Designing a minibinder against thymidylate kinase

The target is thymidylate kinase from Candidatus Bipolaricaulota.

Target sequence: MEARVRETGVQRLPGGHASPEKPLFVVLEGPDASGKSTQLRLLSEELSRRNIPHITTREPGSTRVGRALRQLLLDPEQKIRPFTELLLMVADRHEHVEEVIRPALAAGKWVLCSRYTMSSLAYQGHGRGLDLNLIRELNRLATGGLEPDYVFLLDLPPQVAYQRTQMRDRFEGEGLTFFTQVRAGYLELIRNLPRGYLVDATASPEQVCREILARLPLSG

Starting binder sequence: MRLDEPIEREYELPDGVTAFVWVGTSGRIQIFLAAPRRRISRREALRLRREVLRRLKRELGIVPESPEDVLVWVQIPGKKGEFRPISLRERRRR

Modelled complex:
Amino acid sequence: MEARVRETGVQRLPGGHASPEKPLFVVLEGPDASGKSTQLRLLSEELSRRNIPHITTREPGSTRVGRALRQLLLDPEQKIRPFTELLLMVADRHEHVEEVIRPALAAGKWVLCSRYTMSSLAYQGHGRGLDLNLIRELNRLATGGLEPDYVFLLDLPPQVAYQRTQMRDRFEGEGLTFFTQVRAGYLELIRNLPRGYLVDATASPEQVCREILARLPLSG
Amino acid sequence: MRLDEPIEREYELPDGVTAFVWVGTSGRIQIFLAAPRRRISRREALRLRREVLRRLKRELGIVPESPEDVLVWVQIPGKKGEFRPISLRERRRR
């Protein structure tokens, strides 16, 4: 006579909000002057009000290894070849996915992330002229195929992005032509992404946040 | 007014000024006025703003919902690709 294994299955009265148990990976893209950090803070405050477990994070520089890589990548004194720049970004991304993003998702936490795979396609691809298919392959290897559930592009005219920056790092010190190429790349990339949304970042921070929240699967 | 995509136009204006016009998906309008070899005064920028808005209305039916939805920028002379905003109103603090 064998002991009967009691099976609890998934059967519960579903009035207990089973849908919030799927953590989402949400990415904000755009130039630094687009207000991504402000939006992460505002979104985090809203998720906290709803008692939704989450983290905020960014690329590059959200791991111990990543912090060292960020210092090289953003240092205005560094001359870095475009392909080296790509490899450093991809190395940071791999560490970030393995140490931060996957563990948070596995723990049932939403991940709100400033920059991810699309940033490399926009900056190193469209901005620096590197081969987009190469960047896509490196991203797949670095991330193990982990894709965001939502991507929001905080869009600005390049002239506004350029004026708002203080040229504090290697990317912010680029001229208007570079920002224009990056933006054109972002627009093409977001248009071809089923879960990608274009948000007018010239609007107020509150309006931008409302636009983002309206696209997320949050109850009222 | 909401748009699916930003609208971008380039207008040739009097006296060698080119306007690069951006209408964001929220309906906000950015007007960048460039004249490579001269300064554009605030008075001229405000006049050109009106001309650009007239063209946007005539050609595309675009009308801003309020004056604060339109920002005007002028190129900084000698600084390729750099622009500064022009205030439409008196400064909020003196």

Every structure and outcome here is a model's prediction, untested by experiment.

Round 1. Is R28G predicted to compromise binding relative to the starting design?

Result: No, the two come out about level. Binder R28, on strand 3, hydrogen-bonds to target T202 and rests against T202 and A203. Glycine makes no lasting contact, so these interactions appear dispensable here. The starting design remains the incumbent.

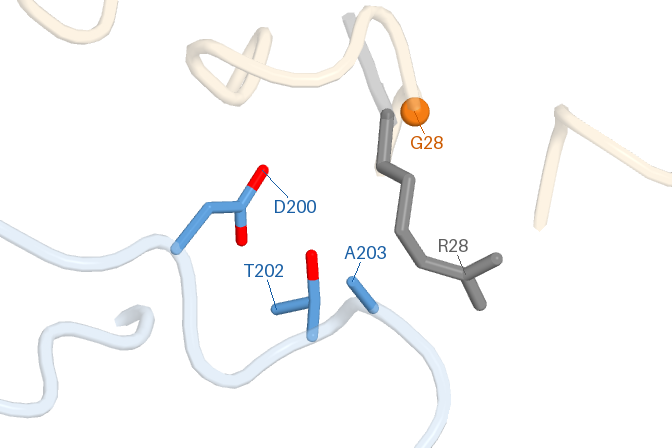
R28G near target D200, T202 and A203, with the old side chain gray, the new one orange and target residues blue. Dashes in these pictures mark polar contacts in a single prediction; the text goes by what most predictions agree on, which may be fewer bonds.

Round 2. Is the E8K variant predicted to be the better binder?

Result: No, it is predicted to be far worse. Binder E8, on strand 1, forms a salt bridge with target R183, and with lysine the model cannot place the binder reliably. Swapping attraction for repulsion is the likely cause. E8 stays.

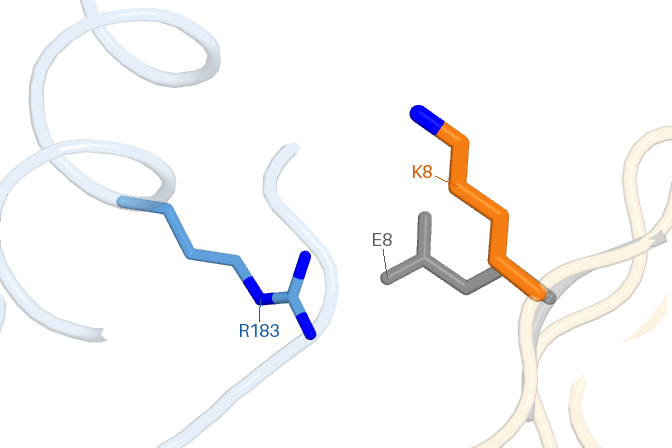
E8K beside target R183, with the variant laid onto the earlier design's pose.

Round 3. What does Q30T do to complex formation?

Result: Complex formation is predicted to be disfavoured. Binder Q30, on strand 3, lies against target P157. The shorter, branched threonine may not reach that ring, though the variant's placement is too uncertain to tell. Q30 is kept.

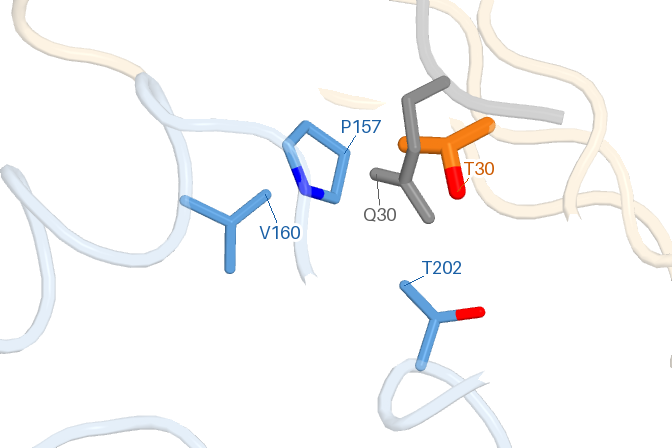
Q30T with target P157, V160 and T202.

Round 4. Does the E8F variant gain or lose predicted affinity?

Result: It loses a great deal, by the model's estimate. Phenylalanine cannot form the salt bridge to target R183, and no dependable pose emerges. Since a neutral ring fares badly too, the acid itself seems to matter, beyond merely avoiding repulsion. The incumbent stands.

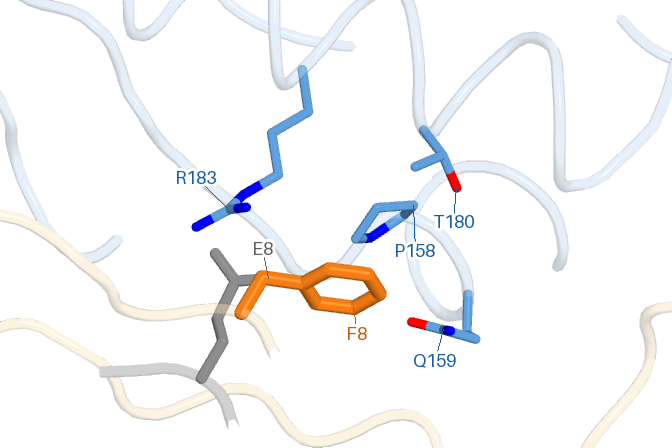
E8F among target P158, Q159, T180 and R183.

Round 5. Does F32V improve predicted binding?

Result: No, predicted binding is much worse. Binder F32, on strand 3, spreads its ring across target P157, Q159 and V160. Valine is probably too small to cover this patch, and the binder finds no clear placement. F32 stays.

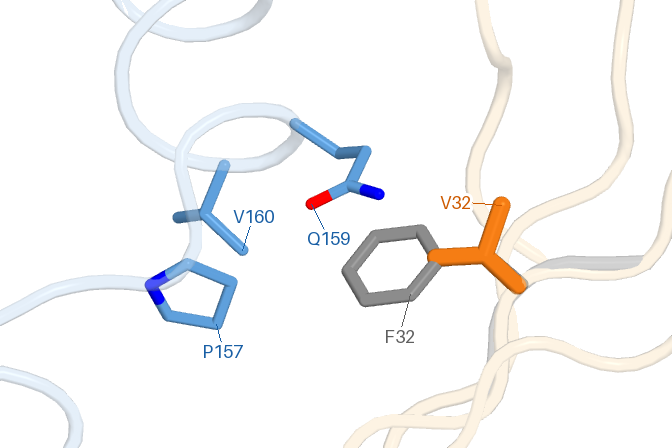
F32V against target P157, Q159 and V160, with the variant overlaid on the earlier pose.

Round 6. How does the F32L variant bind compared with the incumbent?

Result: It is predicted to bind more weakly. The pose is again uncertain, but leucine costs less than valine did. That order suggests the target's P157 patch rewards nonpolar bulk, and perhaps a flat face. Phenylalanine is retained.

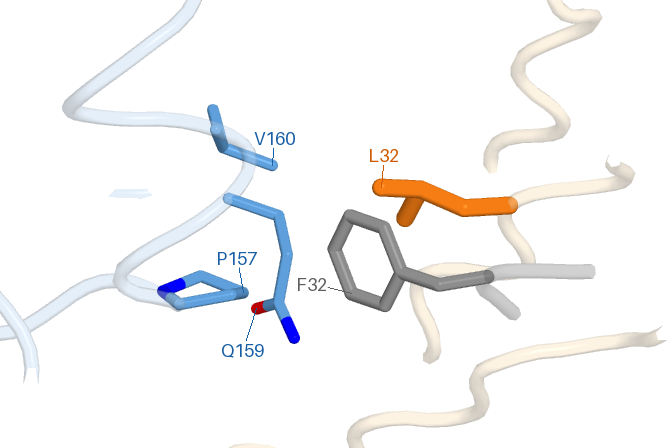
F32L with target P157, Q159 and V160.

Round 7. Is W22Y expected to compromise binding?

Result: No, it is a predicted improvement. Binder W22, on strand 2, contacts target P157 and R183. Tyrosine keeps both, adds packing against P158 and Q159, and hydrogen-bonds to Q159. Elsewhere, binder P6 now meets target L187, and binder Q30 meets target T202. A smaller ring with a polar tip plausibly lets the binder sit more snugly. This variant becomes the incumbent.

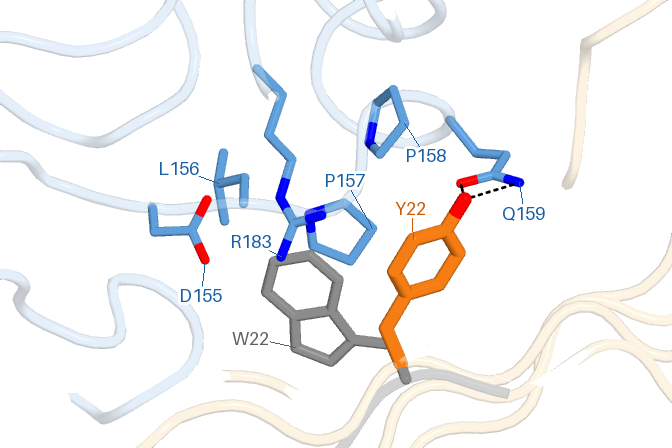
W22Y with target D155, L156, P157, P158, Q159 and R183.

Round 8. Is the F20Q variant predicted to be the better binder?

Result: Yes, it is predicted to be better. Binder position 20, on strand 2, only grazes target Q159 with either side chain, so the contacts do not explain the gain. Q20 joins Y22 in the incumbent.

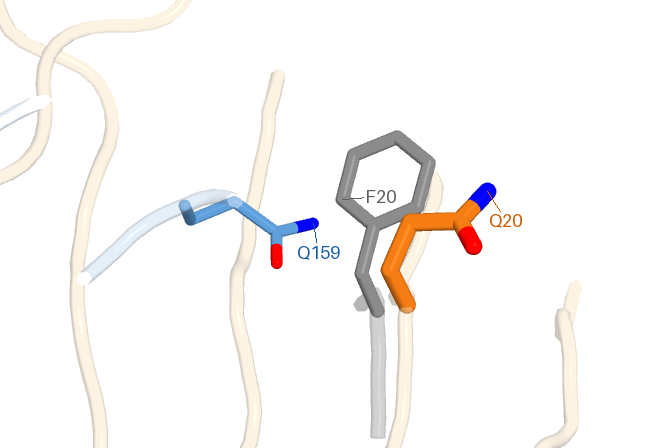
F20Q near target Q159.

Round 9. What does E82Q+F83Y do to complex formation?

Result: The model finds complex formation less favourable. In the incumbent, binder loop residue E82 forms a salt bridge with target R168, whereas glutamine merely brushes target Y162 and Q163. On binder strand 5, Y83 keeps the packing against target Q159 and the backbone hydrogen bond to Q163 that F83 had. The lost charge pair is the likelier culprit, but the substitutions are not tested separately. Neither is kept.

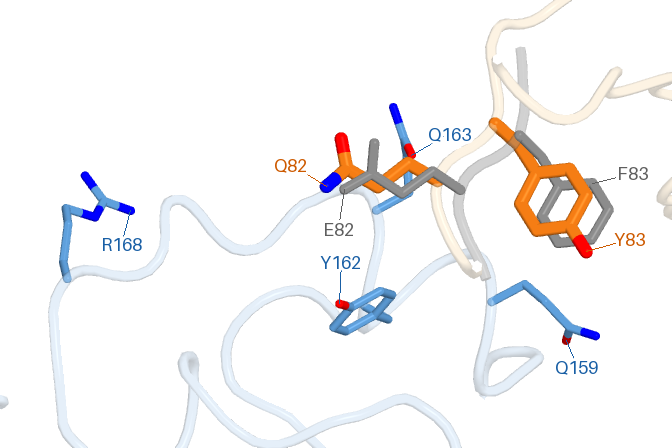
E82Q+F83Y with target Q159, Y162, Q163 and R168.

Round 10. Does the P6I+Y22W variant gain or lose predicted affinity?

Result: It is predicted to lose affinity. Binder loop residue P6 rests on target L187 and L198, while isoleucine contacts L198 and D200. Tryptophan at binder position 22 picks up target D155, L156 and T202 but gives up P158 and Q159, hydrogen bond included.

The changes spread. Binder T25 moves from target L198 to hydrogen-bond with D200, binder S26 loses its backbone bond to D200, and binder E5 loses its salt bridge to target R191. Undoing round 7 probably contributes, but the share due to P6I is unknown. P6 and Y22 remain.

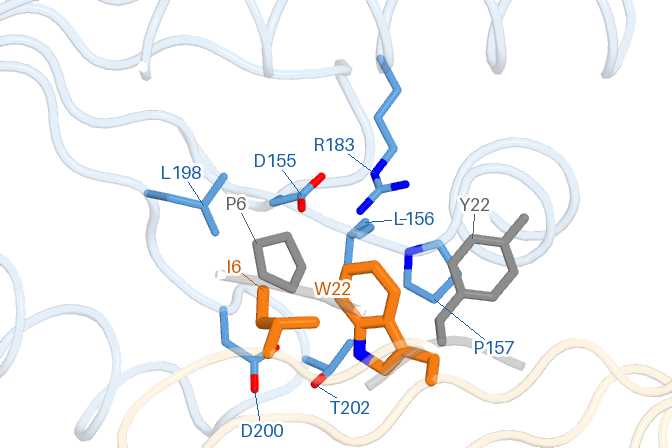
P6I+Y22W with target D155, L156, P157, R183, L198, D200 and T202.

Round 11. Does E5K improve predicted binding?

Result: No, it makes predicted binding worse. Binder E5, in a loop, pairs with target R191, while lysine holds no steady contact. It presumably meets a like charge and offers nothing to replace the salt bridge. The incumbent is unchanged.

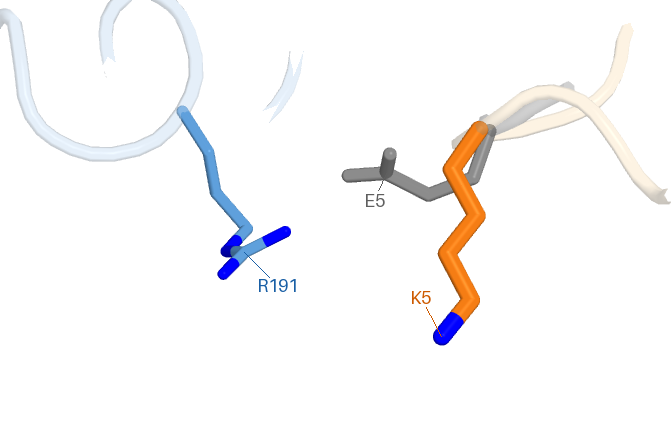
E5K near target R191.

Round 12. How does the S26G variant bind compared with the incumbent?

Result: It is predicted to bind far more weakly. Binder S26, in a loop, sits against target D200 and hydrogen-bonds to it through both backbone and side chain. Glycine hardly reaches D200. Removing the hydroxyl and loosening the loop probably undo this anchor together. S26 stays.

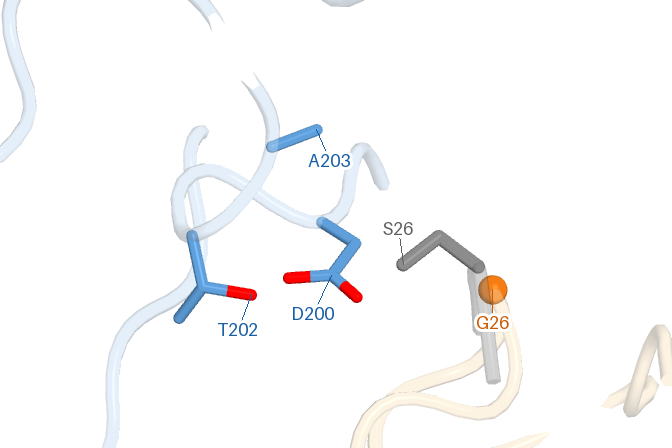
S26G with target D200, T202 and A203.

Round 13. Is F83L expected to compromise binding?

Result: Yes, the prediction is for weaker binding. Leucine at binder position 83 keeps the contact with target Q159 and the backbone bond to Q163, and adds packing on Q163. Binder Q20 also gains a hydrogen bond to target Q159. However, the salt bridge from binder E82 to target R168 disappears, as in round 9, and that may outweigh the gains. F83 is retained.

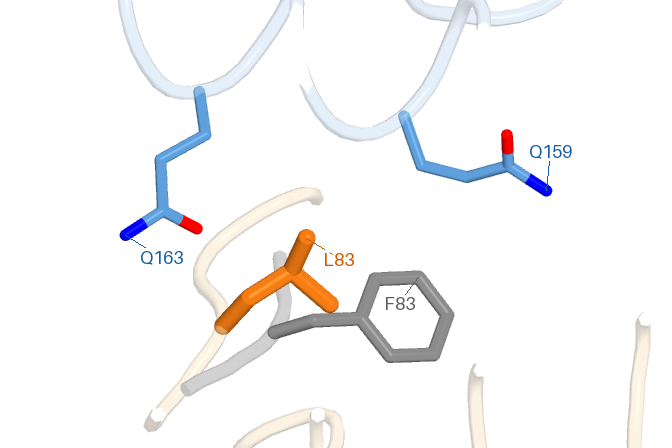
F83L with target Q159 and Q163.

Round 14. Is the R28L+F32L variant predicted to be the better binder?

Result: No, it is predicted to be much worse. The incumbent's R28 engages target T202 and A203, and its F32 covers target P157, Q159 and V160, but the variant has no trustworthy pose. F32L was already harmful in an earlier background. R28L may add to the damage, although it is never tested alone. Both are discarded.

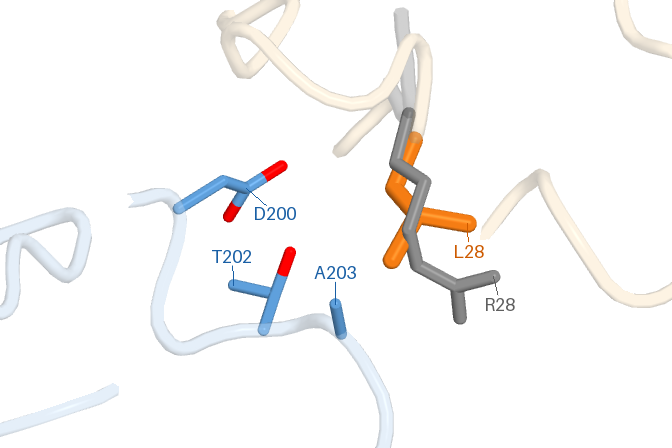
R28L with target D200, T202 and A203.

Round 15. What does E5W+E8D do to complex formation?

Result: Complex formation is predicted to be favoured. Binder position 5 trades its salt bridge with target R191 for packing against L187, I190, R191 and L198. A broad indole suits these nonpolar side chains and the arginine's hydrocarbon stem, and plausibly supplies the replacement contact that lysine lacked. Binder D8, though shorter than glutamate, preserves the salt bridge to target R183. Neither substitution is isolated, so the credit belongs to the pair, and both are kept.

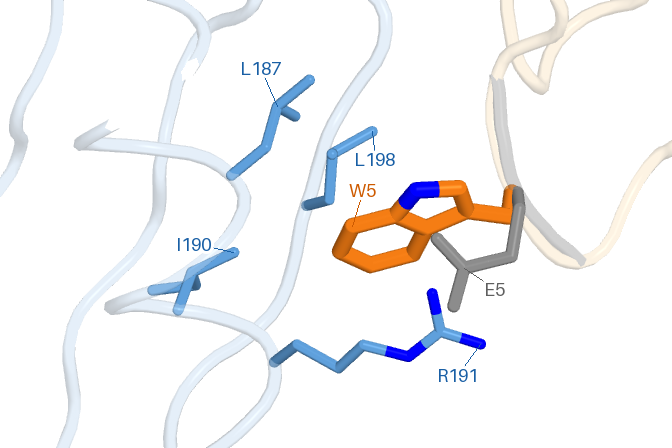
E5W with target L187, I190, R191 and L198.

This variant is the best overall. It carries E5W+E8D+F20Q+W22Y, has a confidently modelled interface and is predicted to bind far better than the starting design.

Final binder sequence: MRLDWPIDREYELPDGVTAQVYVGTSGRIQIFLAAPRRRISRREALRLRREVLRRLKRELGIVPESPEDVLVWVQIPGKKGEFRPISLRERRRR

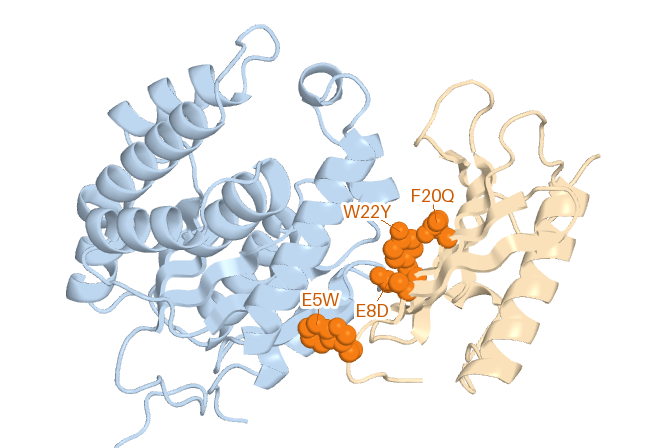
The final complex, with the target pale blue, the binder pale orange and side chains that differ from the start shown as orange spheres.

What, then, does this target want? The predictions favour an acid at binder position 8 facing target R183, serine at 26 bonded to target D200, and phenylalanine at 32 over target P157, Q159 and V160. Substitutions that remove these features bring the steepest losses. They also favour tyrosine at binder 22, reaching target Q159, and glutamine at binder 30 and 20, the latter for reasons unclear.

At binder position 5, the best design lays tryptophan across target L187, I190, R191 and L198, with binder P6 alongside. Binder E82 and F83 seem worth keeping together to preserve the salt bridge to target R168, while binder R28 can give way to glycine at little predicted cost, at least in the starting design. The predictions argue against lysines facing target R183 or R191, smaller side chains at binder 30 or 32, and glycine at binder 26.